# Refining a nanobody against an Enterococcaceae PH domain-containing protein

The target is a PH domain-containing protein from Enterococcaceae, or possibly one domain of it.

Target sequence: MNEMYGLVEVENGTELAFYFVSITINEKAVVLSDRTNGKKPLNLHIPLGEIEKFKTQTIFGTEEISFYFDNHQYKFIEYGNQTIKRFGKLLDEVLSLVVC

Starting nanobody, numbered sequentially rather than by an antibody scheme: QVQLQESGGGLVQAGGSLRLSCAASERSFSDLLMGWFRQGPGKEREFAAAILPNGINTYYADSVKGRFTISRDNDKNTVYLQMNSLKPDDTAVYYCAAADLRGGVTLSASDPKYYWGQGTQVTVSS

In silico complex, binder last:
């Protein structure tokens, strides 16, 4: 119902990869699913409590969000439908509710 | 399915500048990751620069950051590499590359998703 789609850049310090993913957020996690049947699918369940260094910014009118999980940086890149802007707002809201 | 033609290579003195161009024959150009890889004498082909379809997000190898600038013009189906402050170590054949982002792609010359141009020689003399 609340699926969003976007391009995610994944960096582990030595290699950079790009995936086109379906994004969902629930009260416990961000879920990334690759629906393209590619050779290198990205399917991840990212607990909200394990997200670090969450950041949003607007670059040349385009919304970009990023965070770290399991020593990888995830950067979500907008292609004009404001899907990533919506994702960033939702994630900011649910992260503000997480108590450490 | 994608045909790529590089131009703009040549001989240049150290400290000089060159601008490479790569024209694509495919109308889907605006959906492709575009990049430049290079292969120096006796070396493996290595990543130099890439630009996402949105024309905003760019990526550079550490060896060229601050000296090279990648850009694209989706109306002209063309990607550019502006190379400034050139060094003899920049001497290489420069290859234009294109890839569909769906299904994952890495910034590695070994990734099987890349379409390649023929290459253009850049020689930097001291």
């Amino acid at each position: 119902m609340n699926e969003m789609y976007g391009l995610v850049e994944v960096e582990n310090g030595t290699e950079l990869a790009f995936y086109f993913v379906s994004i969902t957020i629930n009260e416990k996690a961000v879920v990334l699913s690759d629906r393209t049947n590619g050779k290198k699918p990205l399917n991840l369940h990212i607990p909200l409590g394990e997200i670090e260094k969450f950041k949003t910014q607007t670059i040349f009118g385009t919304e970009e969000i990023s965070f770290y999980f399991d020593n990888h940086q995830y950067k979500f890149i907008e292609y004009g439908n404001q899907t990533i802007k919506r994702f960033g707002k939702l994630l900011d809201e649910v992260l503000s509710l997480v108590v450490c | 399915q994608v045909q790529l033609q590089e131009s703009g290579g040549g001989l240049v003195q150290a400290g000089g500048s060159l601008r490479l161009s790569c024209a694509a024959s495919e109308r889907s150009f605006s959906d492709l990751l575009m990049g430049w890889f290079r292969q120096g004498p006796g070396k493996e082909r290595e990543f130099a620069a890439a630009i996402l379809p949105n024309g905003i997000n760019t990526y550079y190898a550490d060896s060229v950051k601050g000296r090279f600038t990648i850009s694209r013009d989706n109306d002209k189906n063309t990607v550019y590499l502006q190379m400034n402050s050139l060094k003899p170590d920049d001497t290489a054949v420069y290859y234009c590359a294109a890839a569909d982002l769906r299904g994952g792609v890495t910034l590695s010359a070994s990734d099987p998703k890349y379409y390649w141009g023929q290459g253009t020689q850049v020689t930097v003399s001291s």

All structures and outcomes described here are computed predictions, and none has been verified by measurement.

## 1. Y59P

The first candidate puts proline in place of Tyr59 in the binder's CDR2. This tyrosine hydrogen-bonds to the target's Glu9 and rests against Glu9, Leu16 and Phe18.

The substitution is predicted to be severely damaging, so the starting design remains the template, the best design so far. No reliable binding arrangement emerges. Proline lacks both the aromatic ring and the hydroxyl, and may also distort the backbone.

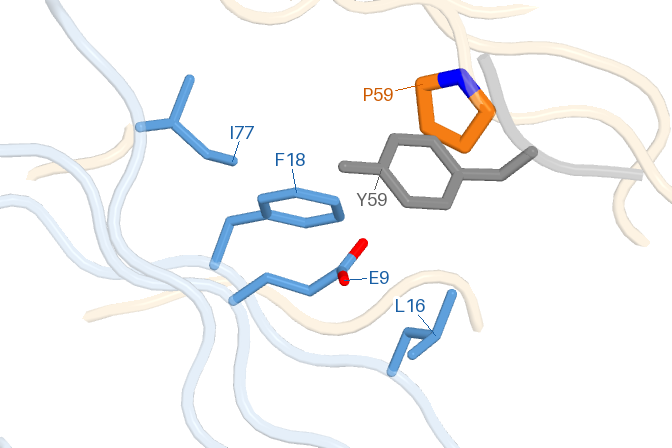
Y59P, with the old side chain gray, the new one orange, and target residues Glu9, Leu16, Phe18 and Ile77 blue. These views use one predicted model apiece and draw its polar contacts as dashes; the text follows the consensus of the predictions, so the two can differ.

## 2. Y114F

Tyr114 in the binder's CDR3 makes no consistent contact with the target, and Y114F removes only its hydroxyl.

Predicted binding is stronger, and this candidate becomes the template. Phe114 has no stable target contact either, but binder Gly103 gains a backbone-to-backbone hydrogen bond with target Lys40. The benefit is probably indirect, perhaps through the way CDR3 settles.

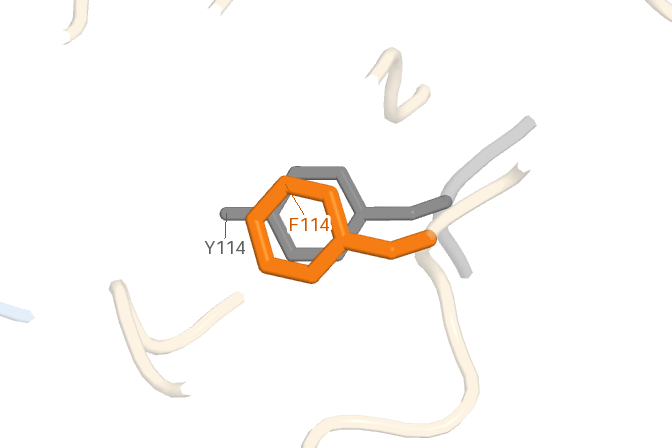
Y114F, with no target residue near enough to draw.

## 3. G103T

G103T adds a branched side chain to CDR3's Gly103, whose backbone hydrogen-bonds to target Thr36 and Lys40.

The change is predicted to be tolerated, without benefit, and is not kept. Thr103 only grazes Thr36, and a salt bridge from binder Asp111 to target Lys40 also disappears. These polar links may therefore contribute little.

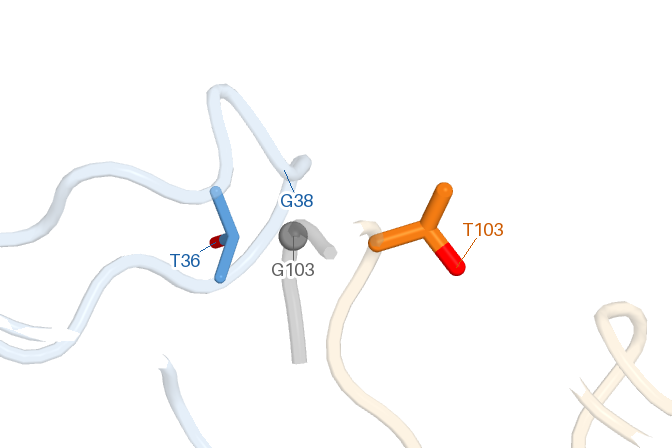
G103T beside target Thr36 and Gly38.

## 4. S108I

Ser108 in CDR3, which lightly brushes target Glu15, becomes the larger, nonpolar isoleucine.

Predicted binding is essentially unchanged, and the template stands. Ile108 has equally little contact with Glu15. Binder Thr106 gains packing against target Ala17 while binder Gly103 loses its bond to Lys40, changes that may be minor or may cancel.

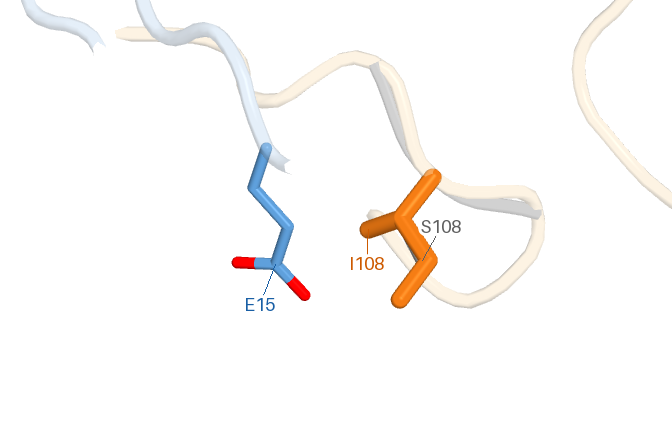
S108I next to target Glu15.

## 5. I56L and L101G

This candidate pairs I56L in CDR2 with L101G in CDR3. Ile56 skims target Phe60 and Thr62, whereas Leu101 lies against target Leu7, Phe18 and Phe20.

Together they are expected to reduce affinity sharply, and both are dropped. The complex cannot be modelled with confidence. Stripping a side chain from a hydrophobic patch is the likelier cause, but the pair does not separate the two effects.

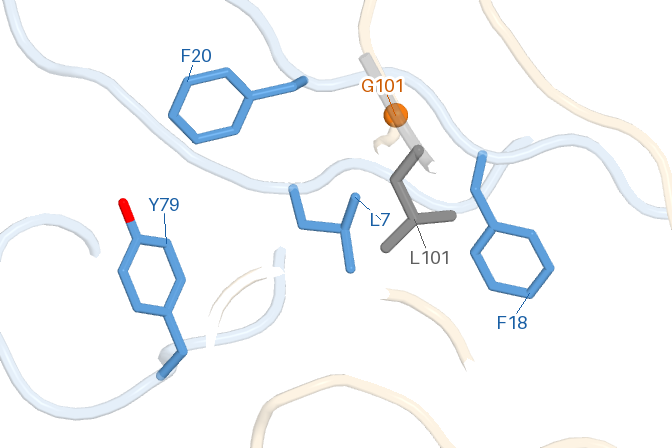
L101G with target Leu7, Phe18, Phe20 and Tyr79.

## 6. L101D

Here the binder's Leu101 alone changes, to aspartate, at its contact with target Leu7, Phe18 and Phe20.

Predicted binding is far weaker, so the template keeps leucine. Again no convincing complex forms. A carboxylate would have to shed water to sit on these nonpolar side chains, probably with nothing to repay that cost.

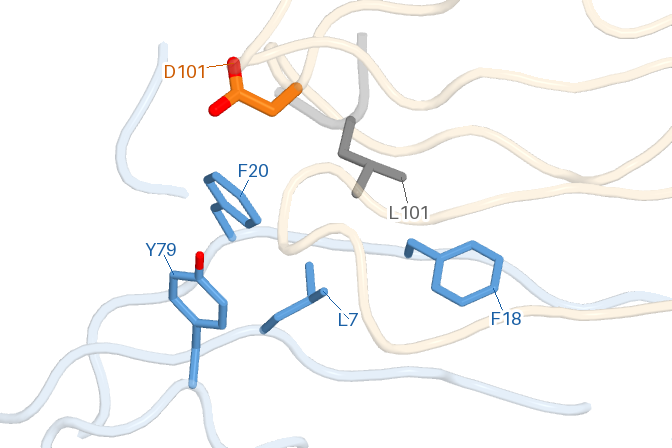
L101D with target Leu7, Phe18, Phe20 and Tyr79.

## 7. T106N

CDR3's Thr106, which leans on target Glu15, is replaced by asparagine.

This is expected to hurt binding and is not carried forward. Asn106 makes only glancing contact with target Glu15, Leu16, Ala17 and Lys40, and binder Gly103 and Asp111 lose their links to Lys40. The flanking binder residues, Val105 and Leu107, pair their backbones with a target strand, so threonine's preference for an extended backbone may matter here.

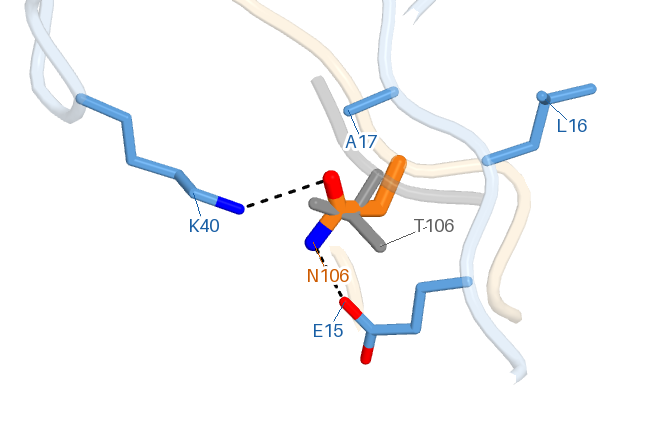
T106N among target Glu15, Leu16, Ala17 and Lys40.

## 8. K113R

K113R preserves the positive charge at CDR3's Lys113, which has no lasting contact with the target.

The substitution is predicted to be advantageous and joins Y114F in the template. Arg113 has no consistent target partner in this model, and the binder loses Gly103's bonds to target Thr36 and Lys40, along with Asp111's salt bridge. The contacts do not explain the gain, though they suggest those links are dispensable.

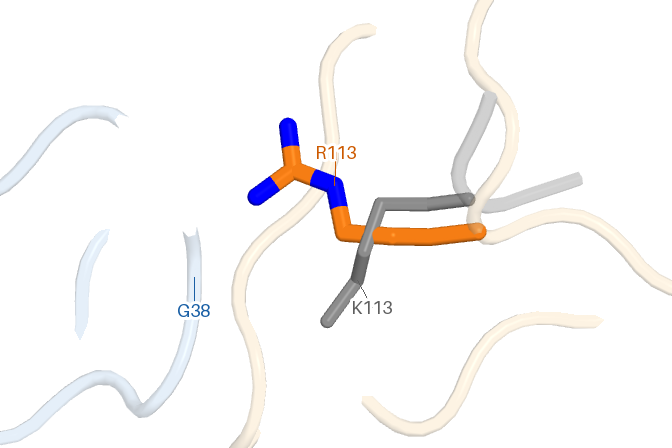
K113R near target Gly38.

## 9. D31N and L52I

D31N neutralizes CDR1's Asp31, which just reaches target Tyr79. L52I moves the branch point of CDR2's Leu52, which sits against target Phe18 and Ile77.

The pair is expected neither to help nor to hurt, and neither substitution is kept. Asn31 and Ile52 reproduce the old contacts, suggesting that these conservative changes leave the fit much as it was.

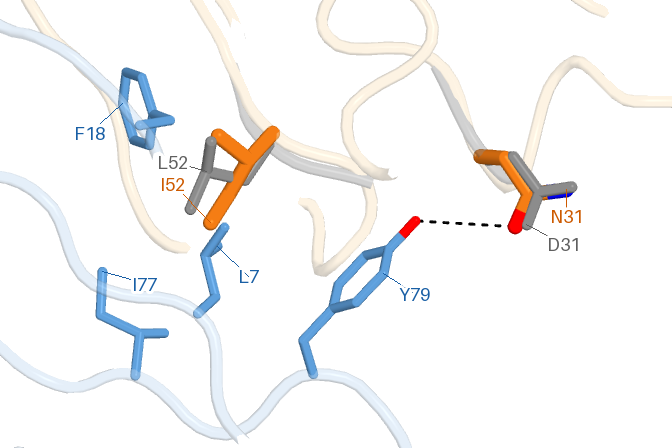
L52I and D31N with target Leu7, Phe18, Ile77 and Tyr79.

## 10. L101Y

Tyrosine now replaces binder Leu101, which in this template contacts target Leu7 and Phe18.

The change is expected to enhance affinity, making this candidate the template. Tyr101 lies against target Leu7 and Phe20. Elsewhere, binder Leu52, Asn54 and Arg102 gain packing against target Leu7, Tyr79 and Phe20, respectively. The ring plausibly supplies the nonpolar surface that glycine and aspartate lack, while letting nearby residues fit more closely.

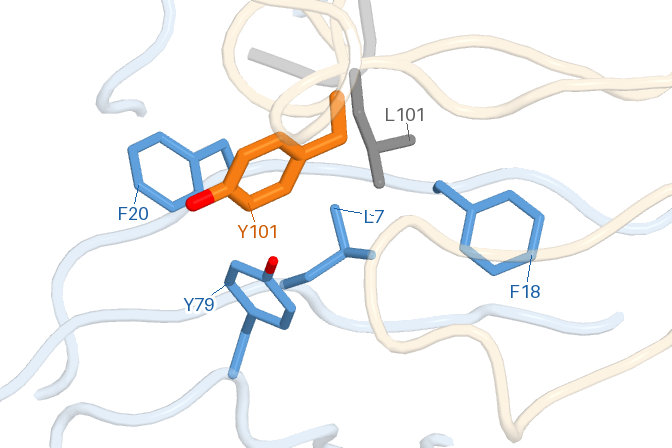
L101Y with target Leu7, Phe18, Phe20 and Tyr79.

## 11. Y101P and S108I

Two CDR3 substitutions come together, Y101P and S108I. Tyr101 covers target Leu7 and Phe20, and Ser108 now hydrogen-bonds to target Glu15.

Predicted binding is stronger, and both enter the template. Pro101 keeps the Leu7 contact, while Ile108 merely brushes Glu15. Binder Arg102 gains packing against target Tyr79, which binder Asn54 releases, and binder Val105 settles onto target Phe18. Proline may stiffen the loop in a useful shape, but this candidate cannot assign credit to either substitution.

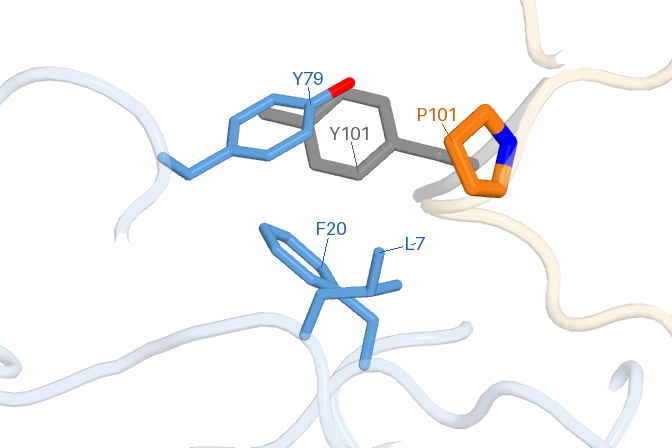
Y101P with target Leu7, Phe20 and Tyr79.

## 12. Y59D

Aspartate replaces binder Tyr59, which still hydrogen-bonds to target Glu9 and lies across Glu9, Leu16 and Phe18.

This candidate is expected to bind much more weakly and is set aside. Asp59 retains contact with Leu16 but loses Phe18 and brings a negative charge close to Glu9. Hydrogen bonds that the template makes from Thr106 to target Lys40 and from Arg113 to the backbone of target Lys39 also vanish. As with proline, losing tyrosine's contacts is a likely cause, here compounded by repulsion.

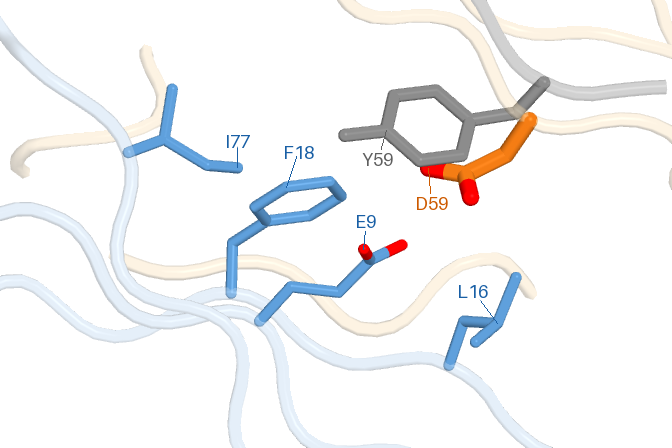
Y59D with target Glu9, Leu16, Phe18 and Ile77.

## 13. P101L

P101L restores the original leucine in place of binder Pro101, which rests on target Leu7. Ile108 stays.

The reversal is predicted to be damaging, so proline is retained. Leu101 reaches both Leu7 and Phe18, yet binder Arg102 leaves target Phe20, and binder Thr106 and Arg113 lose their hydrogen bonds to the target. This isolates an advantage of proline over leucine, probably in positioning the rest of CDR3.

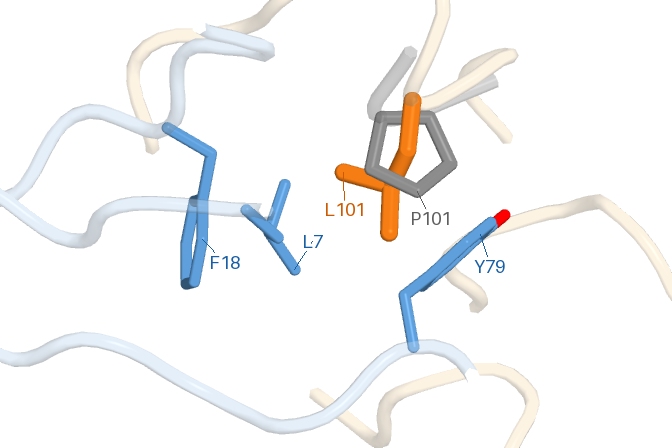
P101L with target Leu7, Phe18 and Tyr79.

## 14. L33N

Leu33 in CDR1 presses against target Phe18, and L33N swaps it for a polar side chain of similar size.

A large loss of affinity is predicted, and the template is unchanged. The model finds no dependable placement for the binder. An amide is probably a poor substitute for leucine in the hydrophobic cluster around Phe18.

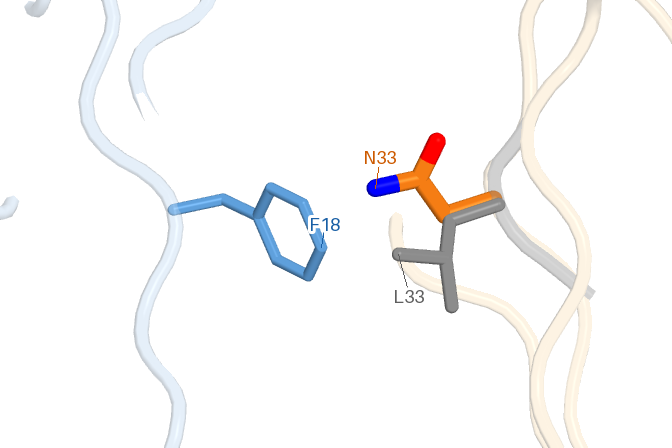
L33N beside target Phe18, with the candidate laid onto the template's pose.

## 15. G104E

G104E introduces glutamate at CDR3's Gly104, which makes only faint contact with target Phe18, Thr36 and Lys40.

It is expected to hurt binding badly and is discarded. Glu104 packs against target Tyr19 and Lys40 and hydrogen-bonds to the Lys40 backbone, but binder Thr106 and Arg113 lose their bonds to Lys40 and Lys39. The new contacts seem to come at the expense of the loop's existing fit.

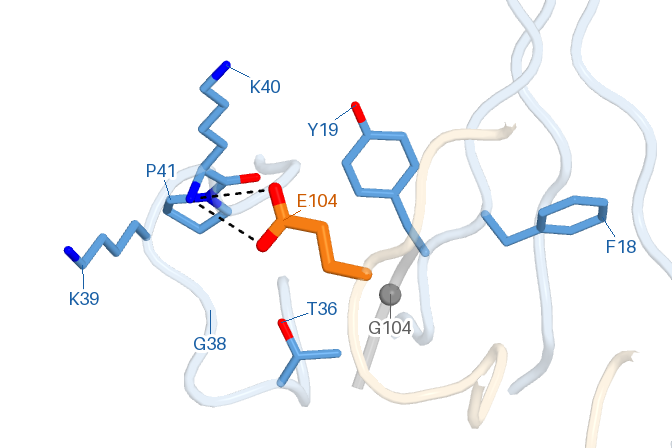
G104E with nearby target residues, including Phe18, Tyr19, Thr36, Lys39 and Lys40.

## 16. G104S

Serine offers a much smaller side chain at the same binder glycine, beside target Phe18, Thr36 and Lys40.

Predicted binding is again far weaker, and glycine stays. The binder shifts on the target, Ser104 holds no stable contact, and the same Thr106 and Arg113 hydrogen bonds are lost. Since both a small neutral residue and a large charged one fare badly, the loop probably needs glycine's compactness or backbone freedom.

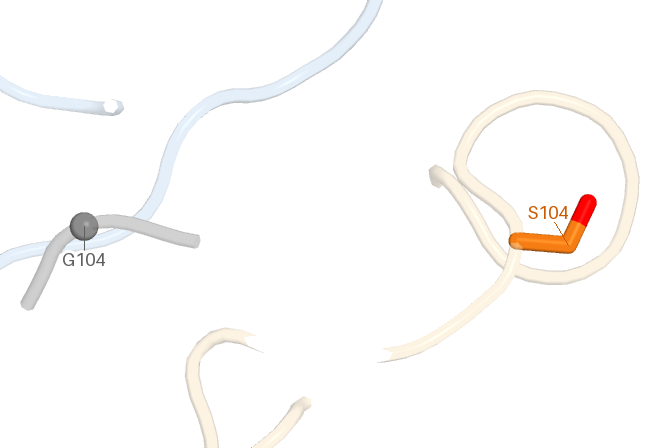
G104S, with the template laid onto the candidate's pose and no target residue near enough to draw.

## What this target wants from a binder

The best design overall is candidate 11, which carries L101P, S108I, K113R and Y114F. Its predicted binding is far stronger than that of the starting nanobody, and its interface is modelled with confidence.

Final sequence: QVQLQESGGGLVQAGGSLRLSCAASERSFSDLLMGWFRQGPGKEREFAAAILPNGINTYYADSVKGRFTISRDNDKNTVYLQMNSLKPDDTAVYYCAAADPRGGVTLIASDPRFYWGQGTQVTVSS

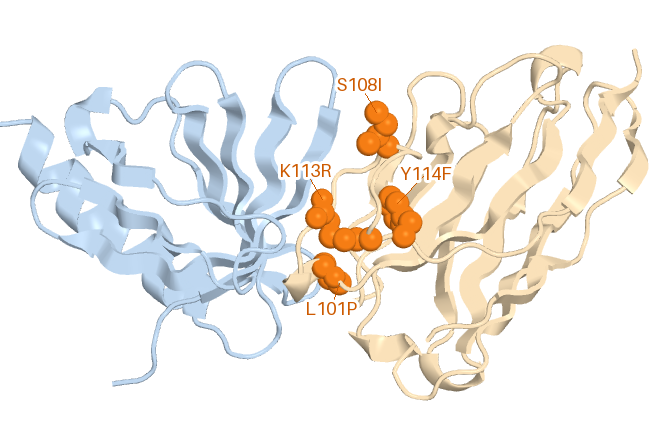
The whole final complex, with the target pale blue, the binder pale orange and side chains that differ from the start as orange spheres.

The predictions favor a binder that covers the target's hydrophobic strand surface around Phe18. Binder Leu33, Leu52, Tyr59, Val105 and Leu107 all meet that residue, and Val105 and Leu107 also pair their backbones with target Phe18 and Leu16. Tyrosine suits position 59, apparently by combining packing with a hydrogen bond to target Glu9. Nearby, binder Asn57 bonds to target Glu64, and binder Ile56 rests on target Phe60.

In CDR3, the predictions favor nonpolar surface at 101 against target Leu7, with proline or tyrosine ahead of leucine, as well as glycine at 104 and threonine at 106. Binder Arg102 lies against target Phe20 and Tyr79. Arginine at 113 and phenylalanine at 114 are preferred for less clear reasons, although Arg113 reaches target Lys39 and Lys40 in the final model.

The predictions argue against aspartate or proline at binder position 59, asparagine at 33 or 106, aspartate at 101, and adding a side chain at 104, even one that makes new contacts.